Interviewer: The residue that stands out at this site is an arginine on a helix, touched by both chains of the antibody. The target is the holo-[acyl-carrier-protein] synthase of an unclassified gammaproteobacterium, and the antibody is an Fv. Here are the sequences.
Target: MIYGIGSDIVKISRIKKIFDIYSDNFAIRILLKEELIKFYESNNKVRFLAMRFAAKEAIVKAMGTGLSKGIWLKDIGIDQDDKGKPFVIFSDKGMKIKESLGIGSSYISLSDDDGLVVAFSVLMSLGKR
Starting antibody, heavy and light chains: VH: EVHLLESGGNLVQPGGSLRLSCAASGFTFSKAVLSWVRQAPGKGLEWVSGVLKRKDRTDYADAVKGRFTITRDNSKNTLYLQMNSLRAEDTAIYYCAKLQIIRDAIIFDSWGQGTLVTVSS VL: DIQMTQSPSSLSASVGDRVTITCQASQDISFFLAWYQQKPGKAPELRIYDASTLYTGVPSRFSGSGSGTDFTFTISSLQPEDIATYYCQQTEDVPFTFGPGTKVDIK

Predicted structure:
Amino acid sequence: MIYGIGSDIVKISRIKKIFDIYSDNFAIRILLKEELIKFYESNNKVRFLAMRFAAKEAIVKAMGTGLSKGIWLKDIGIDQDDKGKPFVIFSDKGMKIKESLGIGSSYISLSDDDGLVVAFSVLMSLGKR
Amino acid sequence: EVHLLESGGNLVQPGGSLRLSCAASGFTFSKAVLSWVRQAPGKGLEWVSGVLKRKDRTDYADAVKGRFTITRDNSKNTLYLQMNSLRAEDTAIYYCAKLQIIRDAIIFDSWGQGTLVTVSS
Amino acid sequence: DIQMTQSPSSLSASVGDRVTITCQASQDISFFLAWYQQKPGKAPELRIYDASTLYTGVPSRFSGSGSGTDFTFTISSLQPEDIATYYCQQTEDVPFTFGPGTKVDIK
Repeated sequence: MIYGIGSDIVKISRIKKIFDIYSDNFAIRILLKEELIKFYESNNKVRFLAMRFAAKEAIVKAMGTGLSKGIWLKDIGIDQDDKGKPFVIFSDKGMKIKESLGIGSSYISLSDDDGLVVAFSVLMSLGKR
Repeated sequence: EVHLLESGGNLVQPGGSLRLSCAASGFTFSKAVLSWVRQAPGKGLEWVSGVLKRKDRTDYADAVKGRFTITRDNSKNTLYLQMNSLRAEDTAIYYCAKLQIIRDAIIFDSWGQGTLVTVSS
Repeated sequence: DIQMTQSPSSLSASVGDRVTITCQASQDISFFLAWYQQKPGKAPELRIYDASTLYTGVPSRFSGSGSGTDFTFTISSLQPEDIATYYCQQTEDVPFTFGPGTKVDIK
């Protein structure tokens, strides 16, 4: 059963303006440790941040909690498998919150075109009900 | 717990100079993004200048470009505004304000009480 | 620079009245609009950001809506402590410009 769905649209130019203001401090604020390593290696840091921001916002919307229930953007992350397919990861804190809400499998899809990033997330309920 | 305190406002003649200070506490000053915002008597708010990140990036409103210089001293947790070639239209209460990011929203979440600058003969 | 306008410039209403203030931007600012309350002799205080999101601790009688160029701020039931001047501010691009303000008084 679907627990929730979420989507987000992000202007890459908006993330560029934030990055121009806060530089790496913005990345440190929103990225998991695993993501920070890849951020520092990225050739296009602004696009990297825009993709991650949109994905994290979509997942938070799908959780239905906003940021007020103790989950922060740095508790939700995106990684890729050997074929480049994105999948959702969580910090230890994020995993505990996910489990407490009864959320099972988590899915994410991303696309970008014309300076915009679109993210879409589907979160499944754990087991029966 | 965030505190911002402006000082240095005074009466000056047109063409004169003045330096404003904003003493800050209750947050990590070196990581903060700070701005000056002014309000002429009986008028609205006008953004004046900002220090946008650690590297030497500063921005100014057109009305003050070339005359005002914003600087910060991280060792003293103090933001400065050097105002030169002052004009009557620069008469205002000058506020120091701290910017915050909530997700992708930029907000001015903390303000000082302001310091009055009067430019008149 | 992005110009901001507000309407009305001032209003008077009774306690309990619904109050509505509008704000327009000279170009598309998406949702990057904030509303500030400034009481006489005080510095401004944030009430709403991202056009419609209440800042922490702000009473639920305050609300905002809109996107693009047209935005609305509403006080559902005016209280005596809401006497203030209200400013919108865009944060789409530097300089972060404010509207001219709307003064709200009690009749």
Numbering runs sequentially along each chain. What does the antibody hold at the start?

Designer: Everything here, structures and binding outcomes alike, is computed from predicted interfaces; none of it has been measured. The arginine is target R14. It meets the backbones of heavy-chain D104 and light-chain T91, and the ring of light-chain F32. Nearby, heavy-chain V33, L52, K53 and I101 cover the greasy target residues I21, Y22 and F26. Charge pairs sit to either side: heavy-chain R103 with target E57, and light-chain E92 with target K17.

Interviewer: Take the mutant with four substitutions: heavy-chain L52Y, I101T and D104V, plus light-chain D93Y. How does it compare with the starting reference?

Designer: It is expected to be a much weaker binder, so the reference stays. In the reference, L52 in CDR-H2 packs against target I21, I101 in CDR-H3 covers Y22 and F26, and D104 touches R14 and F53. Light-chain D93, in CDR-L3, only grazes K17. The mutant has no reliable predicted placement, so no new contacts can be read. Threonine is smaller and more polar than isoleucine, which may hurt beside Y22 and F26, but four changes at once hide the culprit.

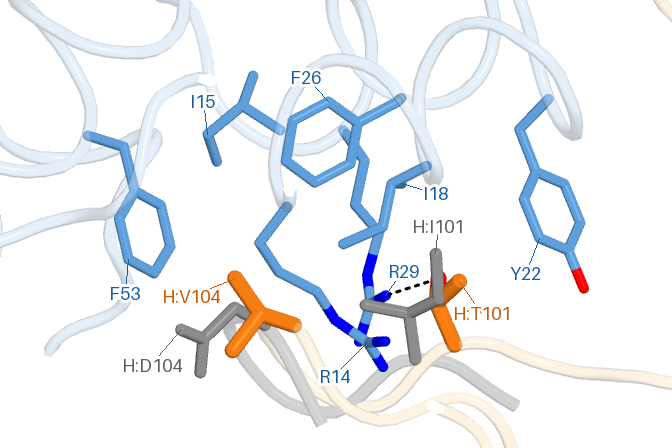
Heavy-chain I101T and D104V near target R14, Y22, F26 and F53, with old side chains in gray, new ones in orange and target residues in blue. Here and below, any dashes link polar atoms that lie close in one sampled model; the text counts only contacts that most of the models share.

Interviewer: A single substitution, then: heavy-chain L99I, in CDR-H3.

Designer: The predicted effect is close to neutral, and the reference is kept. L99 sits lightly against target Y22; I99 adds a backbone H-bond to Y22, and heavy-chain I106 now rests on R14. Leucine and isoleucine are alike in size and polarity, which probably explains the small difference.

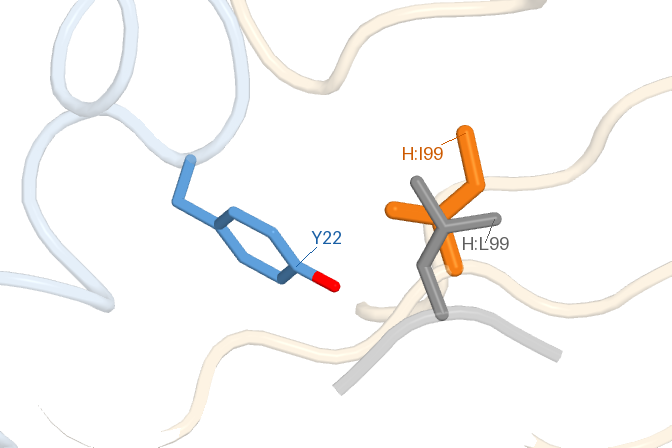
Heavy-chain L99I beside target Y22.

Interviewer: What about heavy-chain R57Y in CDR-H2 together with heavy-chain R103Y in CDR-H3?

Designer: This mutant is a far poorer predicted binder, and the reference stands. R103 forms a salt bridge with target E57 and lies against F53 and L67, while R57 has only a slight contact with D20. Again the mutant's placement is too uncertain to read. Tyrosine cannot supply arginine's positive charge to E57, a likely part of the loss, though R57Y is not separated from it.

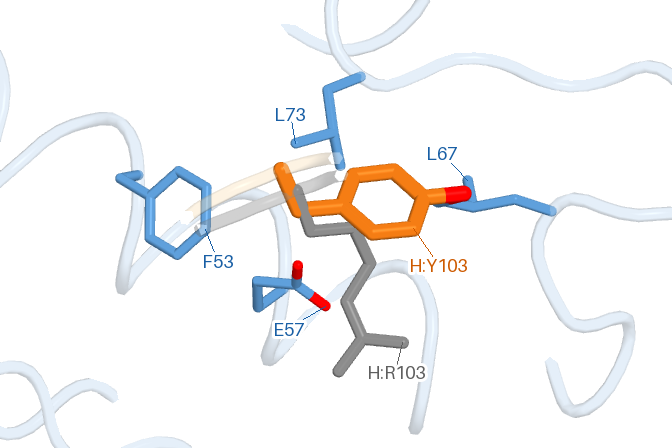
Heavy-chain R103Y near target F53, E57 and L67.

Interviewer: Now the light chain: F32Y in CDR-L1 with T91D in CDR-L3, both near target R14.

Designer: This one is expected to be a stronger binder, and it becomes the reference. Y32 still packs on R14, as F32 does. D91 keeps the backbone H-bond that T91 makes to R14 and adds a salt bridge. An acid facing an arginine is a plausible source of the gain, but the two substitutions arrive together.

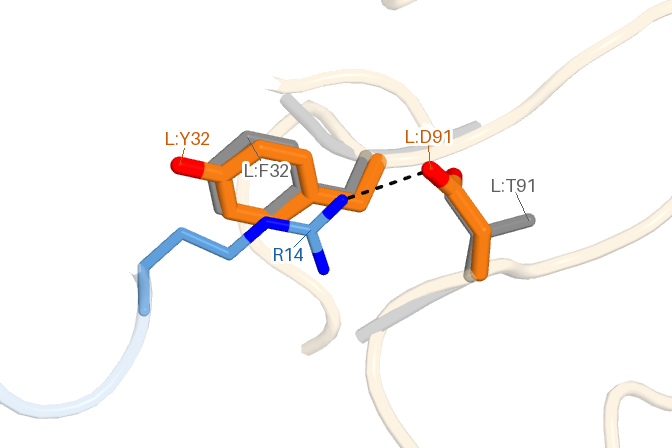
Light-chain T91D and F32Y around target R14.

Interviewer: On that reference, light-chain E92F, in CDR-L3?

Designer: Little changes in the prediction, so the reference remains. E92 holds target K17 through both a salt bridge and a backbone H-bond; F92 keeps only the backbone bond. Heavy-chain I101 also loses its contact with I18. The charge pair with K17 seems to contribute little overall.

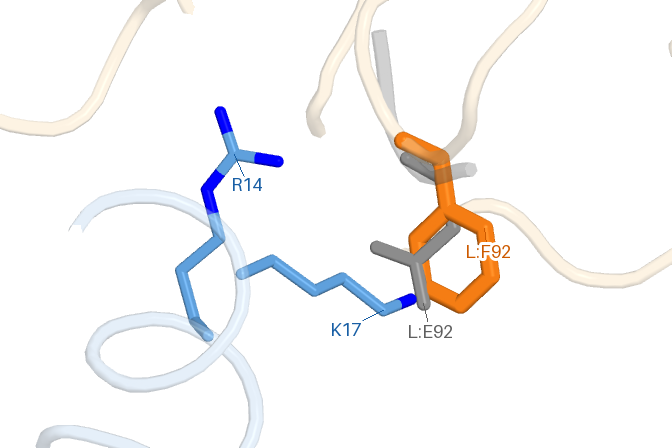
Light-chain E92F near target K17 and R14.

Interviewer: And a shorter acid there, light-chain E92D, combined with heavy-chain L52D?

Designer: As a predicted binder it is about level with the reference, which is retained. D92 preserves both the salt bridge and the backbone H-bond to target K17, and D52 still packs on I21. Aspartate carries the same charge as glutamate, which fits the unchanged contacts at K17.

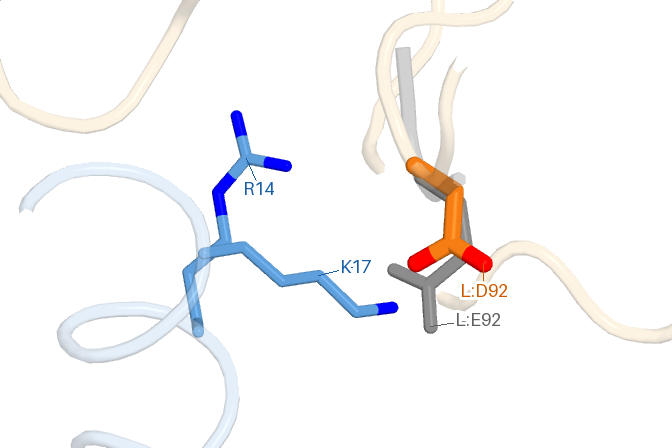
Light-chain E92D near target K17 and R14.

Interviewer: Heavy-chain I101L, alone, in CDR-H3?

Designer: No clear predicted difference, and the reference holds. L101 covers the same target residues as I101, namely I18, Y22 and F26, and gains a backbone H-bond to R29. One greasy side chain replaces another of the same size, so a small effect is unsurprising.

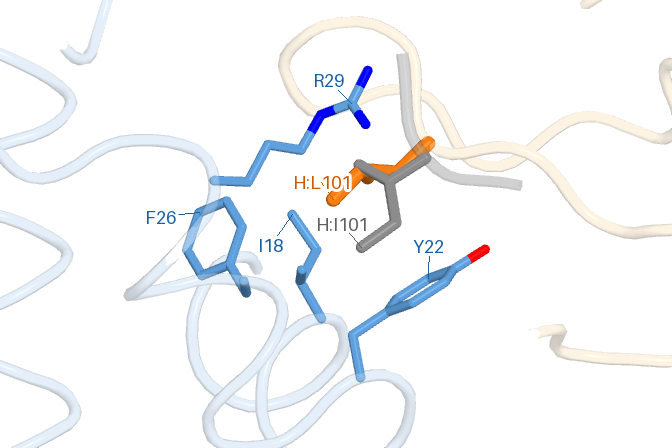
Heavy-chain I101L against target I18, Y22, F26 and R29.

Interviewer: Next, heavy-chain L52Y with light-chain D91A, which takes the acid away from target R14.

Designer: This mutant is expected to bind about as well as the reference, which stays in place. Y52 still packs on target I21. A91 keeps its backbone H-bond to R14 but loses the salt bridge. Elsewhere, heavy-chain I106 reaches Y22, light-chain D93 packs on K17, and the backbone H-bond of light-chain E92 moves from K17 to R14. Those gains may offset the lost charge pair, so D91 looks helpful rather than essential.

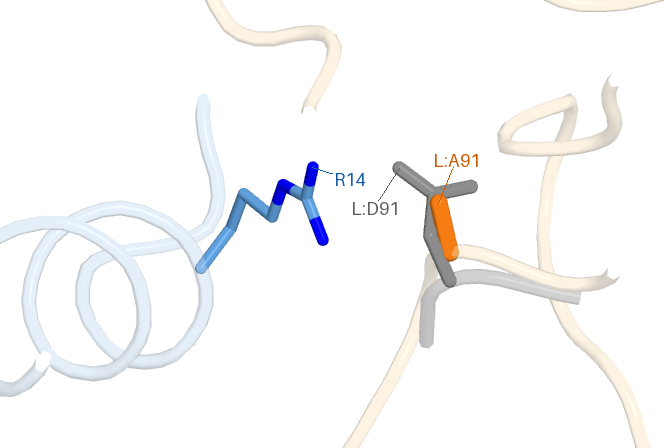
Light-chain D91A beside target R14.

Interviewer: A mutant with heavy-chain R103H and A105G plus light-chain D91Y and D93Y?

Designer: The predicted effect is strongly negative, and the reference is unchanged. R103 pairs with target E57 and packs on L67, D91 pairs with R14, and A105 and D93 make only light contact with R14 and K17. The mutant has no trustworthy placement. Losing charge opposite both E57 and R14 may matter, yet removing D91's acid is tolerated in the previous mutant, so the blame cannot be assigned.

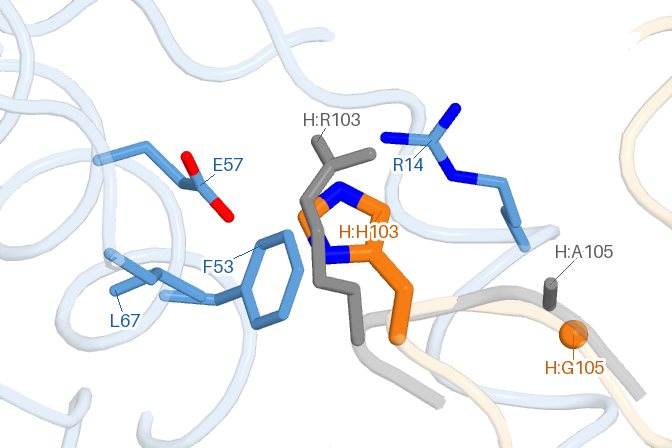
Heavy-chain R103H and A105G near target R14, F53, E57 and L67.

Interviewer: Then a milder swap, heavy-chain R103K, with light-chain Y32D?

Designer: It is a much poorer predicted binder, and the reference stays. Yet K103 retains the salt bridge with target E57 and the packing on L67, while D32 trades Y32's packing on R14 for a salt bridge. These contacts do not explain so large a drop, and the pair leaves open which substitution causes it.

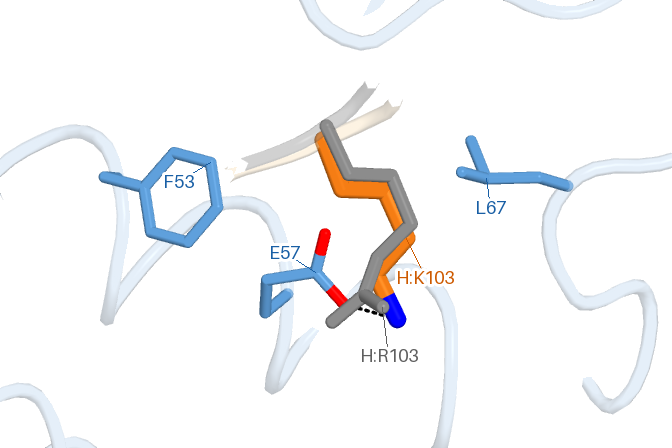
Heavy-chain R103K near target F53, E57 and L67.

Interviewer: Back to CDR-L3: light-chain E92W with D93N?

Designer: The prediction barely moves, so the reference is kept. W92 gives up both of E92's bonds to target K17 and instead packs on R14 and K17. N93 makes an H-bond to K17, where D93 has only slight contact; heavy-chain I101 drops I18. Broad aromatic packing may make up for the missing charge.

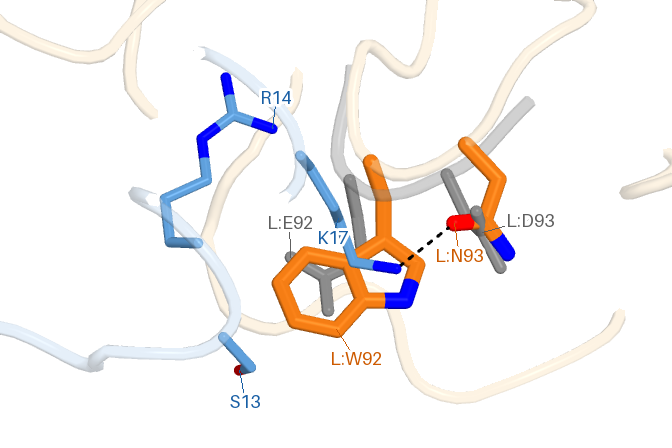
Light-chain E92W and D93N near target R14 and K17.

Interviewer: Heavy-chain K53L, a single substitution in CDR-H2?

Designer: It is expected to be a stronger binder and becomes the new reference. L53 keeps the backbone-to-backbone H-bond with target I21 and packs on N25 as well as Y22. Heavy-chain R54 also settles on S23, although I101 loses I18. A nonpolar side chain probably suits the ring of Y22 better than a charged lysine, and here the gain belongs to one substitution.

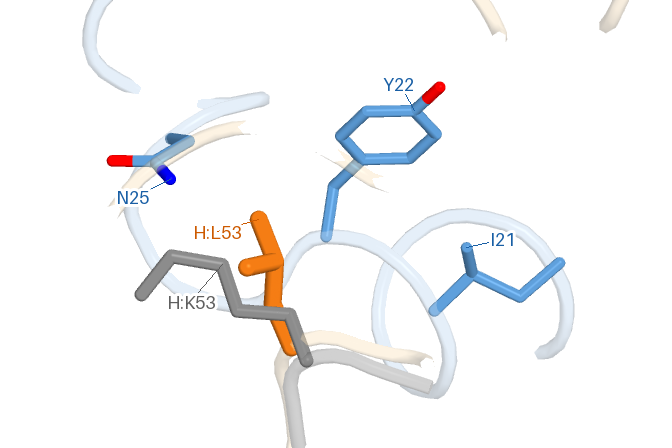
Heavy-chain K53L against target I21, Y22 and N25.

Interviewer: Heavy-chain L52N with heavy-chain I106L?

Designer: A better predicted binder, and the reference moves to this mutant. N52 still packs on target I21. L106, in CDR-H3, now packs on Y22, where I106 only skims R14, I18 and I21. Heavy-chain I101 picks up I18 and R29, while light-chain F96 lets go of I21. The added greasy contact with Y22 is a likely help, but the pair is not split.

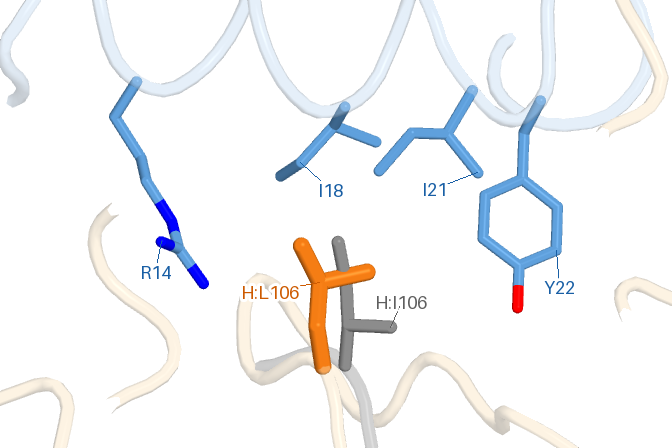
Heavy-chain I106L near target R14, I18, I21 and Y22.

Interviewer: Heavy-chain D104A, alone?

Designer: Roughly no predicted change, and the reference stays. A104 keeps the backbone H-bond to target R14 and the packing on F53. Around it, L106 gains I18, I101 loses I18 and R29, and R103 loses F53. The acid's charge seems to matter little at this position.

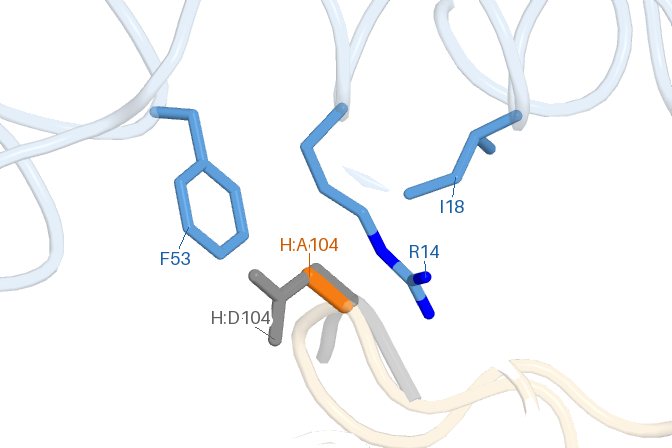
Heavy-chain D104A near target R14, I18 and F53.

Interviewer: And a leucine there: heavy-chain D104L with I101L, plus light-chain S30D and F31K?

Designer: This mutant is expected to be a stronger binder and replaces the reference. L104 keeps the backbone H-bond to target R14 and packs on R14, I15, I18 and F53. L101 holds I18, Y22 and F26 and bonds to R29 through its backbone. Light-chain D30, in CDR-L1, forms a salt bridge with K11, K31 has no steady contact, and heavy-chain R103 adds one with D8. L104's larger nonpolar surface is a plausible contributor, but the four substitutions are not separated.

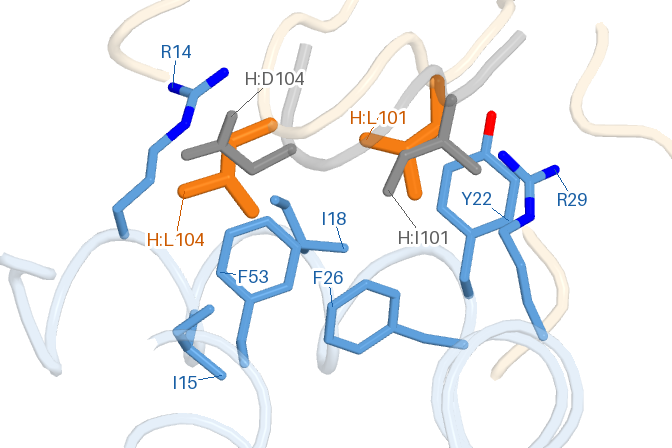
Heavy-chain I101L and D104L around target R14, I15, I18, Y22, F26 and F53.

Interviewer: So which design ends up best, and what does this target want?

Designer: That latest mutant is the overall best, predicted to be a far stronger binder than the starting antibody.
Final antibody, heavy and light chains: VH: EVHLLESGGNLVQPGGSLRLSCAASGFTFSKAVLSWVRQAPGKGLEWVSGVNLRKDRTDYADAVKGRFTITRDNSKNTLYLQMNSLRAEDTAIYYCAKLQLIRLALIFDSWGQGTLVTVSS VL: DIQMTQSPSSLSASVGDRVTITCQASQDIDKYLAWYQQKPGKAPELRIYDASTLYTGVPSRFSGSGSGTDFTFTISSLQPEDIATYYCQQDEDVPFTFGPGTKVDIK

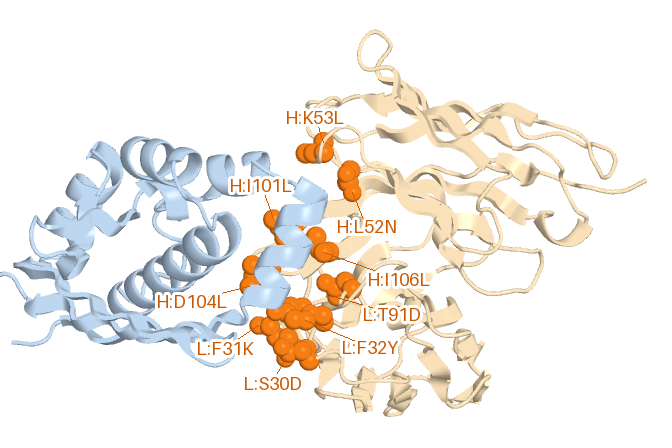
The whole final complex, target in pale blue and antibody in pale orange, with side chains that differ from the start as orange spheres.

Designer: The predictions favor a greasy heavy-chain surface over target I18, I21, Y22 and F26. Leucine at heavy-chain 53 has the clearest support, since it is tested alone. Leucines at 101, 104 and 106 fit the same pattern, but their gains come in combinations. Heavy-chain 52 tolerates several side chains.

Around that surface, charges should match. Heavy-chain R103 faces target D8 and E57, and every mutant that changes it is predicted to be far weaker, though never with that change alone; keeping it is the cautious choice. Light-chain D91 suits R14 and D30 suits K11, with neither proven essential. Light-chain 92 is forgiving: acid, phenylalanine and tryptophan all come out about even. Light-chain D93Y is best avoided, as it appears only in mutants with large predicted losses, again alongside other changes.